Interviewer: The target is a bacterial acyl-CoA thioesterase, and the binder is a 77-residue minibinder.

The target sequence: MRHSLRLKVRFNEVDAAGIVFYPRFFDYFHMAFEDFFGAATGTDYAVWIRDRRIGWPAVHVEADYRSPLRYGEDFAVELSFRSIGRSSFVCVYRIVVREELCAEAHVTVVTTDLERMRSIPIPEEVRAALERHLEG

The starting binder: MPRRIHVVISIDPKDLSPEADELFVELFPRAVDLAFRASDDPARLRRAVRELLREIRRRSRDRGANLSSLTVRVTVS

The two are predicted to dock like this:
Amino acid sequence: MRHSLRLKVRFNEVDAAGIVFYPRFFDYFHMAFEDFFGAATGTDYAVWIRDRRIGWPAVHVEADYRSPLRYGEDFAVELSFRSIGRSSFVCVYRIVVREELCAEAHVTVVTTDLERMRSIPIPEEVRAALERHLEG
Amino acid sequence: MPRRIHVVISIDPKDLSPEADELFVELFPRAVDLAFRASDDPARLRRAVRELLREIRRRSRDRGANLSSLTVRVTVS
């Protein structure tokens, strides 16, 4: 089952023609990732980072941009996961407007002890949440 | 018809550090921006991407971060 975050394009996110600046899409992906933690694990992303000192830096990003996102549109960022390893997994993001795919990104992240900057196993509650949101 | 932009960036996980992560996170949206701005001129795009990568690697050396494994590929079709 895919995790979904619904967003609206805001005024400061567009150029003079009302089209979203394309680099902004990366921010939307990360907003969905942060939202996923609260929704799927019951523990907000900020608690993971600041209190528990566990993070998910990206080591590979592959993104396809197909069509523009325009001011006034409601859109969804869909998030699912694949290739779940000991420490790493792939986040699959899709930006969808009126059921049309605007962009798709595959981001490999590594579960990391932020104090030591070393990979660690995916925490069990996170792994369980990932496995409930498999790509496919 | 809008052009399709494909961007890939990678770093070896063993090279992760706070400094490398900051530069990696900065690099991606800048590469996407270059792809859209120079999508109609492949030579300009290649030059801009090389200059960006050179800048990021220079800054990584100044910060003591290892980005020797960093790769960037941008394709417009």

Where do they meet?

Designer: The binder's first strand pairs with the target strand running from V59 to Y65. Its first helix lies against that strand and the target's Y22, P23 and F26. All structures and binding effects here come from computation, not measurement.

Interviewer: Each design alters the incumbent, the best so far. What does I5V+L16N+D33R do?

Designer: Binder I5 pairs with target Y65, loop residue L16 rests on target P57 and V59, and helix residue D33 grazes target P23. The predicted loss is large. V5 keeps its contacts, N16 nearly lets go, and R33 reaches target F21. Either the loop or the helix substitution could be responsible.

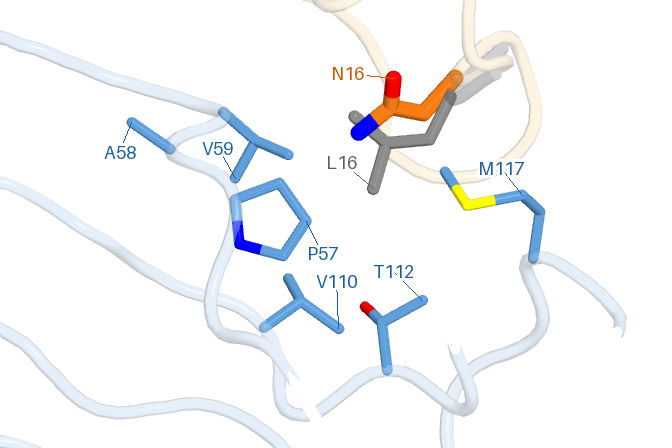
L16N near target P57, V59 and M117, with the old side chain gray, the new one orange and target residues blue. Each close-up shows one of several predicted models, with close polar atoms joined by dashes; the description keeps to bonds found in a majority of the models.

Interviewer: And H6L+F24W?

Designer: On the binder's strand, H6 hydrogen-bonds to target E62, while F24 in the helix covers target A58, V59 and V61. Computed binding goes down. L6 touches target E62 and D64 without a hydrogen bond, and W24 bonds to the A58 backbone but leaves V61. Leucine may suit those acids poorly, or tryptophan may be too bulky.

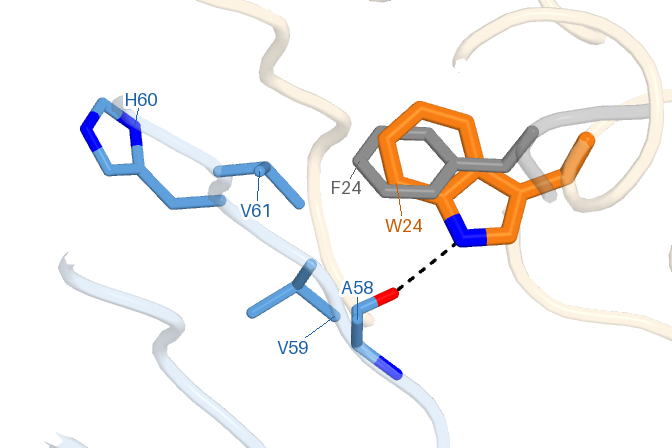
F24W beside target A58, V59, H60 and V61.

Interviewer: What about I5L+L16S+P29E?

Designer: I5 lies on target Y65, L16 on target P57 and V59, and helix residue P29 on target P23. Predicted binding holds level, so the incumbent stays. L5 adds target Y22, S16 makes little contact, and E29 sits near the like charge of target D27. Effects may cancel, but L16 looks dispensable, which shifts suspicion for the earlier loss toward D33R.

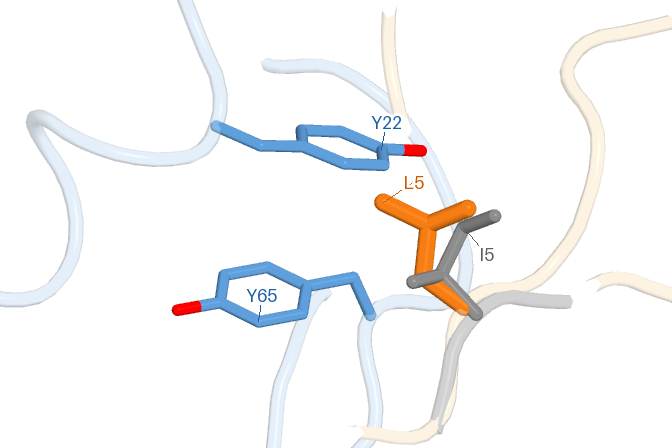
I5L with target Y22 and Y65.

Interviewer: How does I9M+I11V fare?

Designer: These strand residues make backbone bonds and side-chain contacts with target V61 and V59, respectively. The model sees no real change. Both backbone bonds survive, although M9 stops packing against V61. Strand pairing may matter more here than the exact side chain.

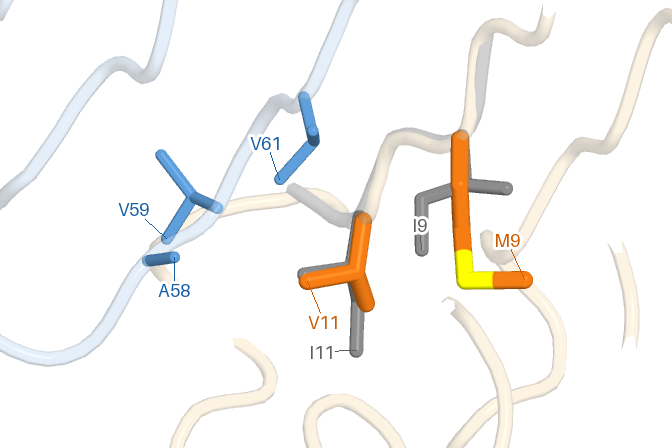
I9M+I11V along target A58, V59 and V61.

Interviewer: What comes of H6R+I9Q?

Designer: H6 has its hydrogen bond to target E62, and I9 leans on target V61. This design is more likely to bind, by the model, and becomes the incumbent. R6 forms salt bridges with target E62 and D64, while Q9 keeps just the backbone bond. A positive charge between two acids is a plausible reason, but glutamine may contribute too.

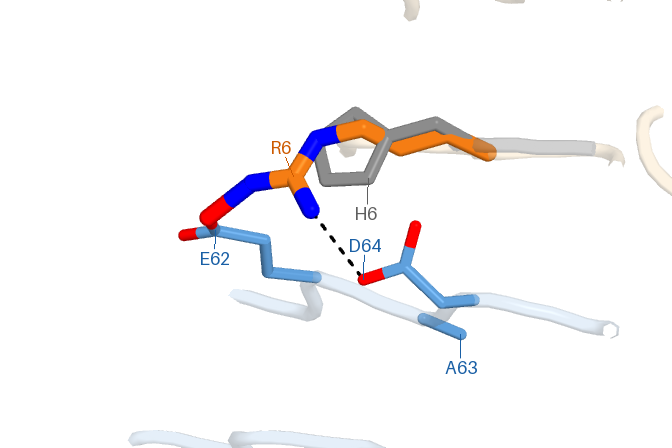
H6R facing target E62, A63 and D64.

Interviewer: From there, what about R6H+I11F+D21N?

Designer: R6 bridges those two acids, I11 sits on target V59, and helix residue D21 skims target P57 and A58. Computed binding is about the same. H6 bonds to target E62 and the A63 backbone, while F11 and N21 keep their predecessors' contacts. The salt bridges therefore seem replaceable, at least in this combination.

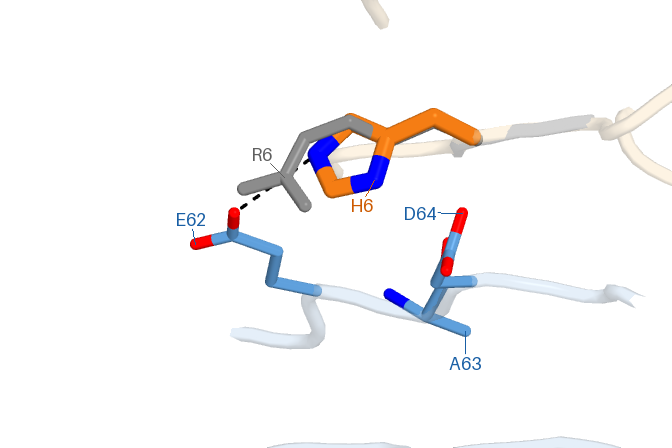
R6H beside target E62, A63 and D64.

Interviewer: And R4H+V32I?

Designer: R4, early in the strand, lies against the like-charged target R66. V32 in the helix meets target Y22, P23 and Y65. There is no predicted gain or loss. H4 hydrogen-bonds to target D64, and I32 touches the same three residues. Apparently the repulsion costs little, and position 32 has room for another carbon.

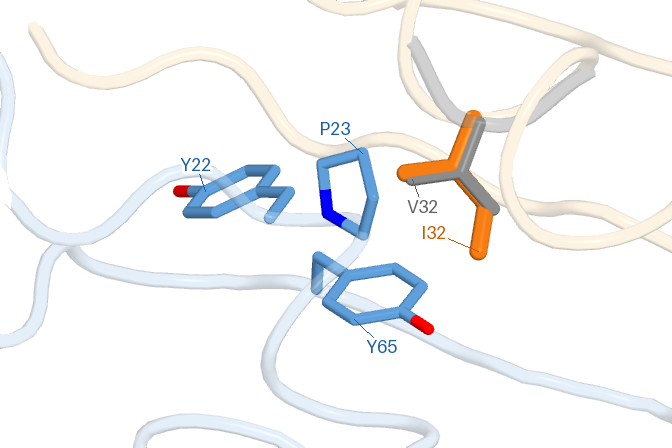
V32I among target Y22, P23 and Y65.

Interviewer: What happens with Q9Y+S10V+R37L?

Designer: Q9 pairs with target V61, S10 hydrogen-bonds to target H60, and helix residue R37 brushes target F21. Computed binding falls sharply. Y9 packs against V61, V10 touches H60 without the hydrogen bond, and L37 has no lasting contact. Binder I5 also loses its packing on target Y22 and Y65, so the altered strand may sit less well.

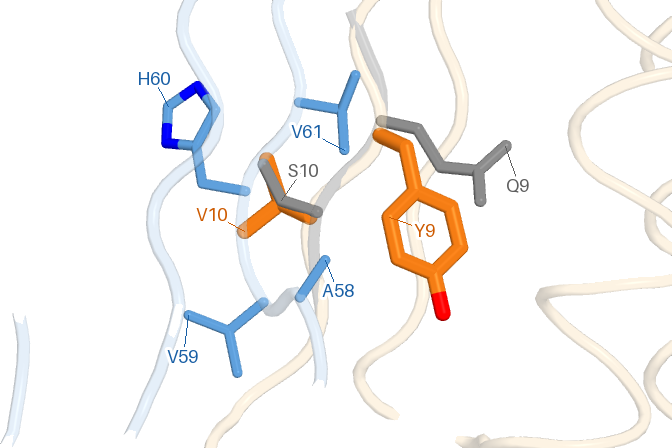
Q9Y+S10V along target A58 through V61.

Interviewer: How about S10Q+P18E+V32T?

Designer: S10 bonds to target H60, P18 at the helix's start touches target M117, and V32 contacts target Y22, P23 and Y65. The design is about as likely to bind, by the model. Q10 preserves the hydrogen bond, E18 mostly leaves M117, and T32 keeps valine's partners, probably because their shapes match. The M117 contact seems minor.

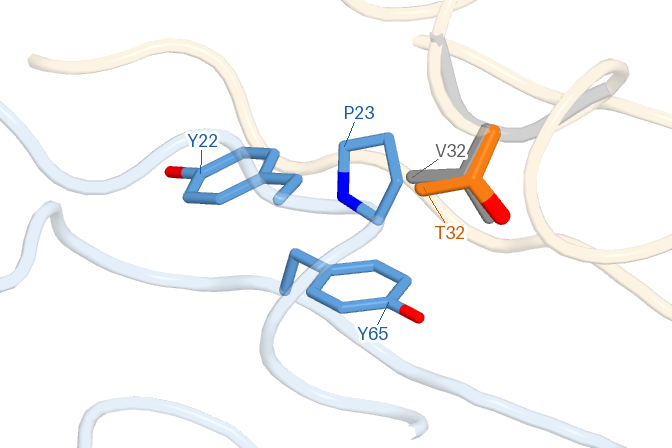
V32T among target Y22, P23 and Y65.

Interviewer: What does I11E+P18M+V25F give?

Designer: I11 rests on target V59 and P18 on target M117, while helix residue V25 hardly reaches target F26. It gives a large predicted loss. E11 and M18 keep those partners and F25 gains contact with F26, but the bond from binder S10 to target H60 disappears. A charge against hydrophobic V59 is a likely cost, though F25 could also crowd the interface.

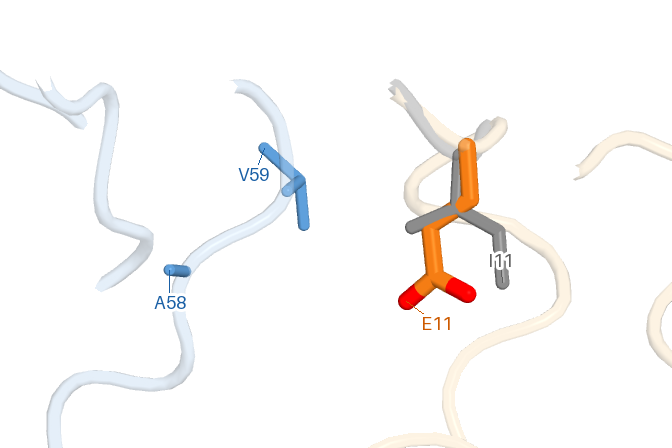
I11E next to target A58 and V59.

Interviewer: And S10A+L16M+F24A?

Designer: S10 bonds to target H60, L16 lies on target P57 and V59, and F24 spans target A58, V59 and V61. The model rates this less likely to bind. A10 touches H60 without bonding, M16 retains only P57, and A24 has no stable contact. Removing the ring probably leaves a gap, and the missing hydrogen bond may add to the cost.

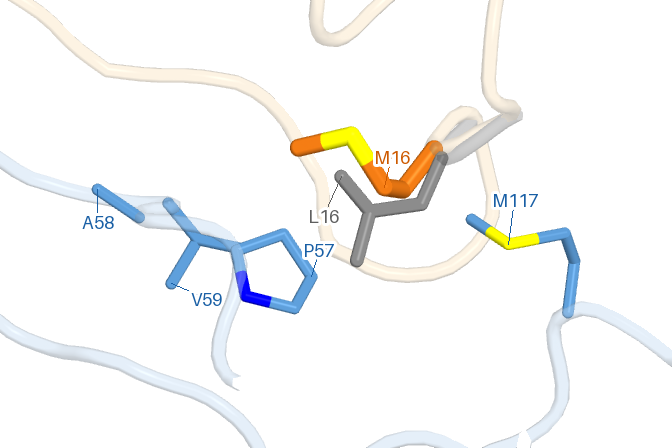
L16M near target P57, A58, V59 and M117.

Interviewer: What about V7E+F36I?

Designer: V7 pairs with target A63 in mid-strand, and F36 in the helix leans on target Y22. Computed binding drops steeply. The model cannot place the binder reliably, so there are no new contacts to read. One possibility is that E7 points a charge into the hydrophobic side of the paired strands.

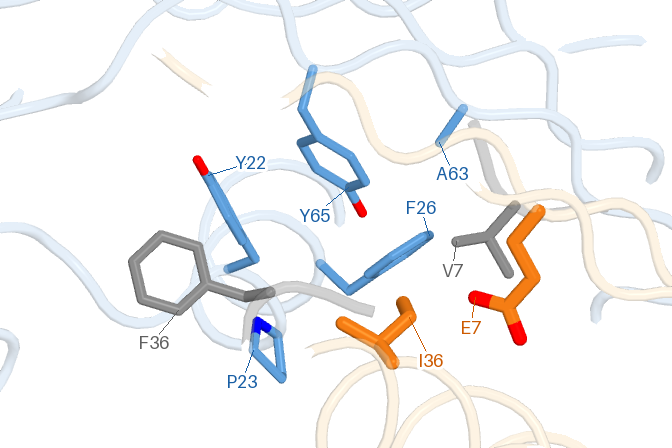
V7E+F36I with target Y22, F26, A63 and Y65.

Interviewer: How does R6W+D21R+R37Y turn out?

Designer: R6 engages target E62 and D64, whereas D21 only grazes target P57 and A58, and R37 target F21. The design is far less likely to bind, by the model, and its placement is uncertain. A bulky ring may be a poor partner for the two acids, but no contacts are available to single it out.

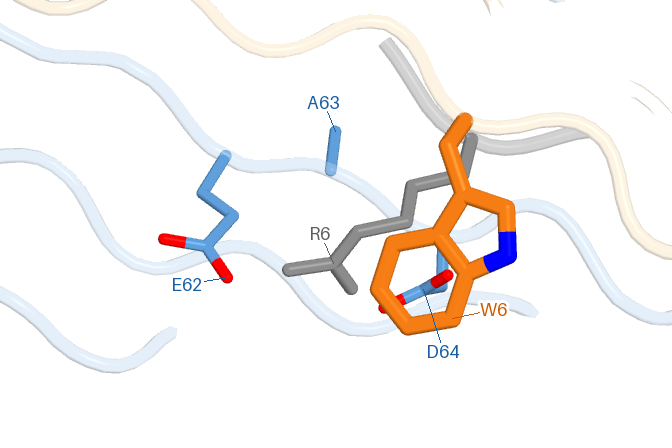
R6W, overlaid on the earlier design's pose, by target E62, A63 and D64.

Interviewer: What of Q9T+D33L?

Designer: Q9 makes its backbone bond with target V61, and D33 rests on target P23. The result is a predicted loss. T9 keeps the bond, while L33 moves to target F21, as arginine did earlier. That shift may be unfavorable, although a branched side chain at position 9 could also be the cause.

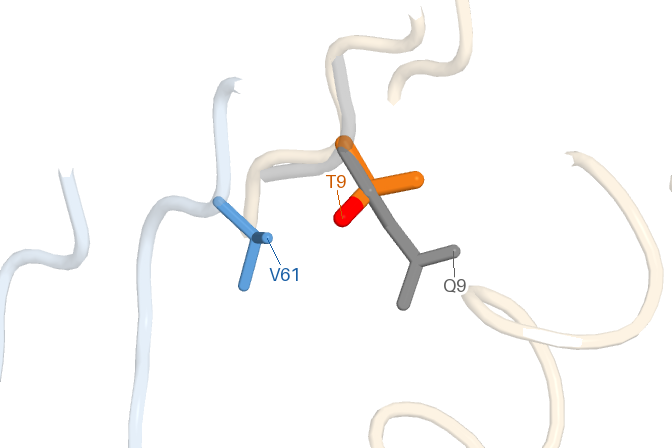
Q9T opposite target V61.

Interviewer: And Q9V+P13L+F28M?

Designer: Q9 pairs with target V61, loop residue P13 touches target V59, and helix residue F28 nestles among target F26, V61 and A63. Computed binding goes down a long way. V9 stays paired, L13 contacts target V110 instead, and M28 loses A63. Binder I5 also stops packing on both target tyrosines. Losing the broad ring or the rigid proline may unsettle the fit.

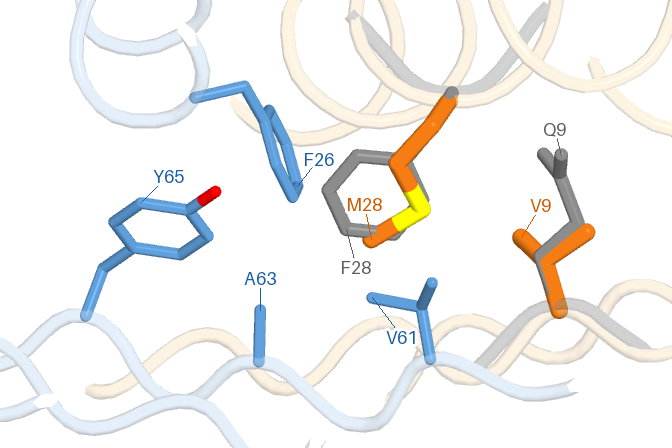
F28M+Q9V with target F26, V61, A63 and Y65.

Interviewer: What does P29K+F36E+R46Q do?

Designer: P29 touches target P23 and F26, F36 lies on target Y22, and R46 in the second helix has no regular target partner. Computed binding goes up, making this the incumbent. K29 keeps proline's contacts and adds a salt bridge to target D27. E36 packs against target F21 and Y22 and hydrogen-bonds to the Y22 backbone, while Q46 stays out of contact. The two new polar links probably explain the gain, though neither is tested alone.

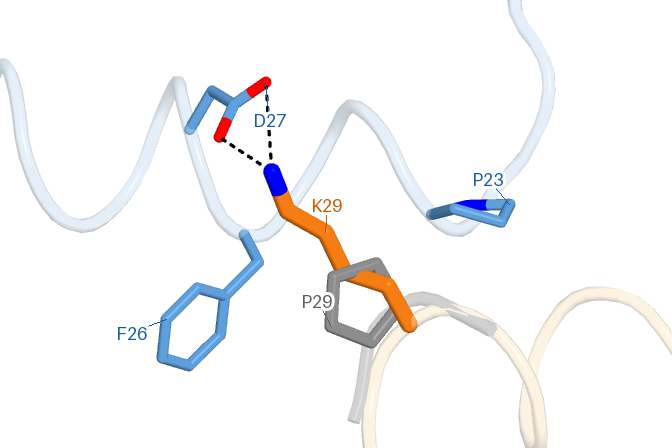
P29K beside target P23, F26 and D27.

Interviewer: On that background, how about I5L+V8L+F24W?

Designer: I5 contacts target Y22 and Y65, V8 target E62, and F24 target A58, V59 and V61. A predicted loss follows. Both leucines keep those partners, but W24 trades V59 for target H60, and binder R6 loses its bridge to target D64. Both designs containing W24 have fared worse, suggesting that phenylalanine fits this patch better.

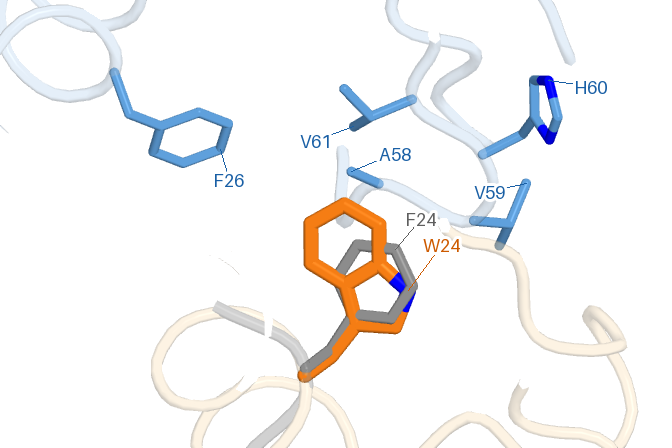
F24W with target F26 and A58 through V61.

Interviewer: And R6H+Q9S?

Designer: R6 bridges target E62 and D64, and Q9 pairs with target V61. Predicted binding is essentially unchanged. H6 hydrogen-bonds to E62, and S9 maintains the pairing. Since histidine again serves, the earlier gain from H6R+I9Q may owe something to an unbranched polar residue at position 9.

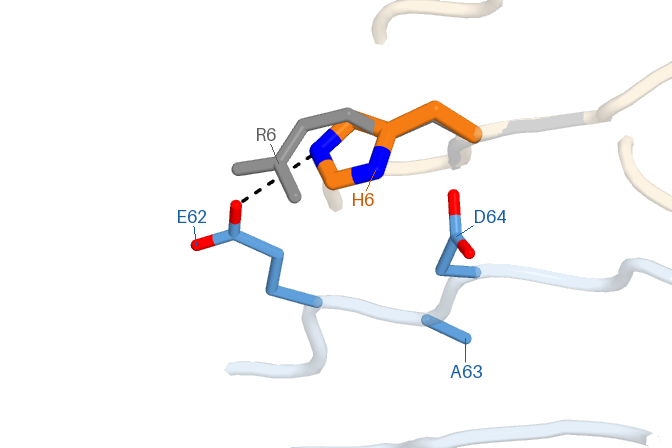
R6H facing target E62, A63 and D64.

Interviewer: What happens with R4E+V8A+I11L?

Designer: R4 sits near target R66, V8 on target E62, and I11 on target V59. Computed binding stays about where it is. E4 exchanges one repulsion for another, now with target D64. A8 makes scant contact, and L11 keeps only the backbone bond. These side-chain contacts seem to matter little while the strands stay paired.

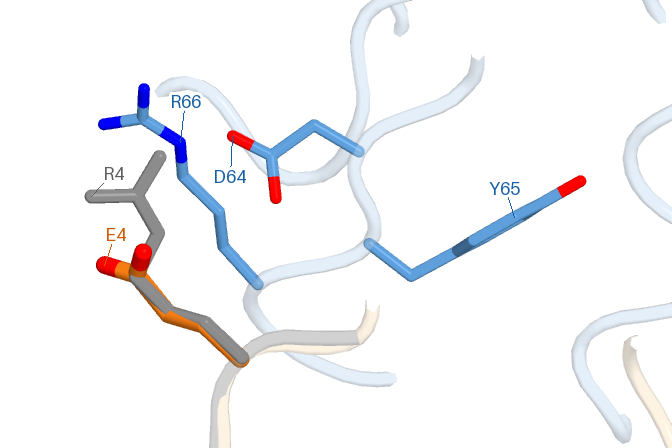
R4E near target D64, Y65 and R66.

Interviewer: Which design comes out best overall?

Designer: The one carrying H6R+I9Q+P29K+F36E+R46Q. By the model, it is far more likely to bind than the start, and its interface is predicted with confidence.

Its sequence: MPRRIRVVQSIDPKDLSPEADELFVELFKRAVDLAERASDDPARLQRAVRELLREIRRRSRDRGANLSSLTVRVTVS

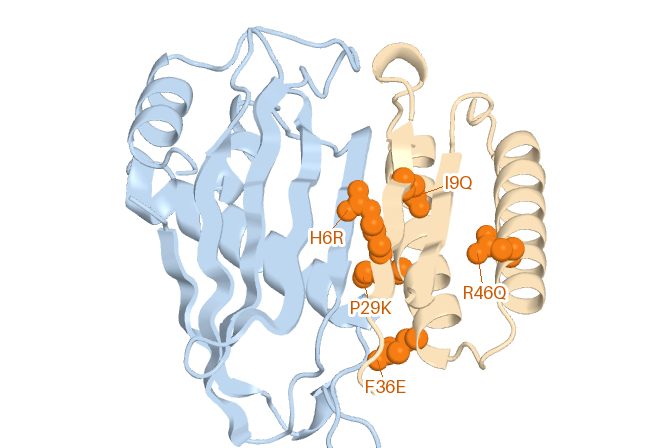
The final complex, with the target pale blue, the binder pale orange and side chains that differ from the start as orange spheres.

Interviewer: So what does this target want from a binder?

Designer: The predictions favor a strand whose positions 5, 7, 9 and 11 pair with target Y65, A63, V61 and V59. Side-chain preferences are inferences, because substitutions always come in groups. They point to hydrophobic residues at 5, 7 and 11, glutamine or serine at 9, arginine or histidine at 6 facing target E62, and a hydrogen-bonding residue at 10 for target H60.

On the binder's helix, they favor phenylalanines at 24 and 28 over the hydrophobic patch around target V61, and valine, isoleucine or threonine at 32. Lysine at 29, reaching target D27, does well together with glutamate at 36, reaching the target's Y22 backbone. Binder positions 4, 8 and 18 look more forgiving.

The predictions argue against glutamate at binder position 7 or 11, leucine or tryptophan at 6, and replacing the binder's F24, F28 or D33.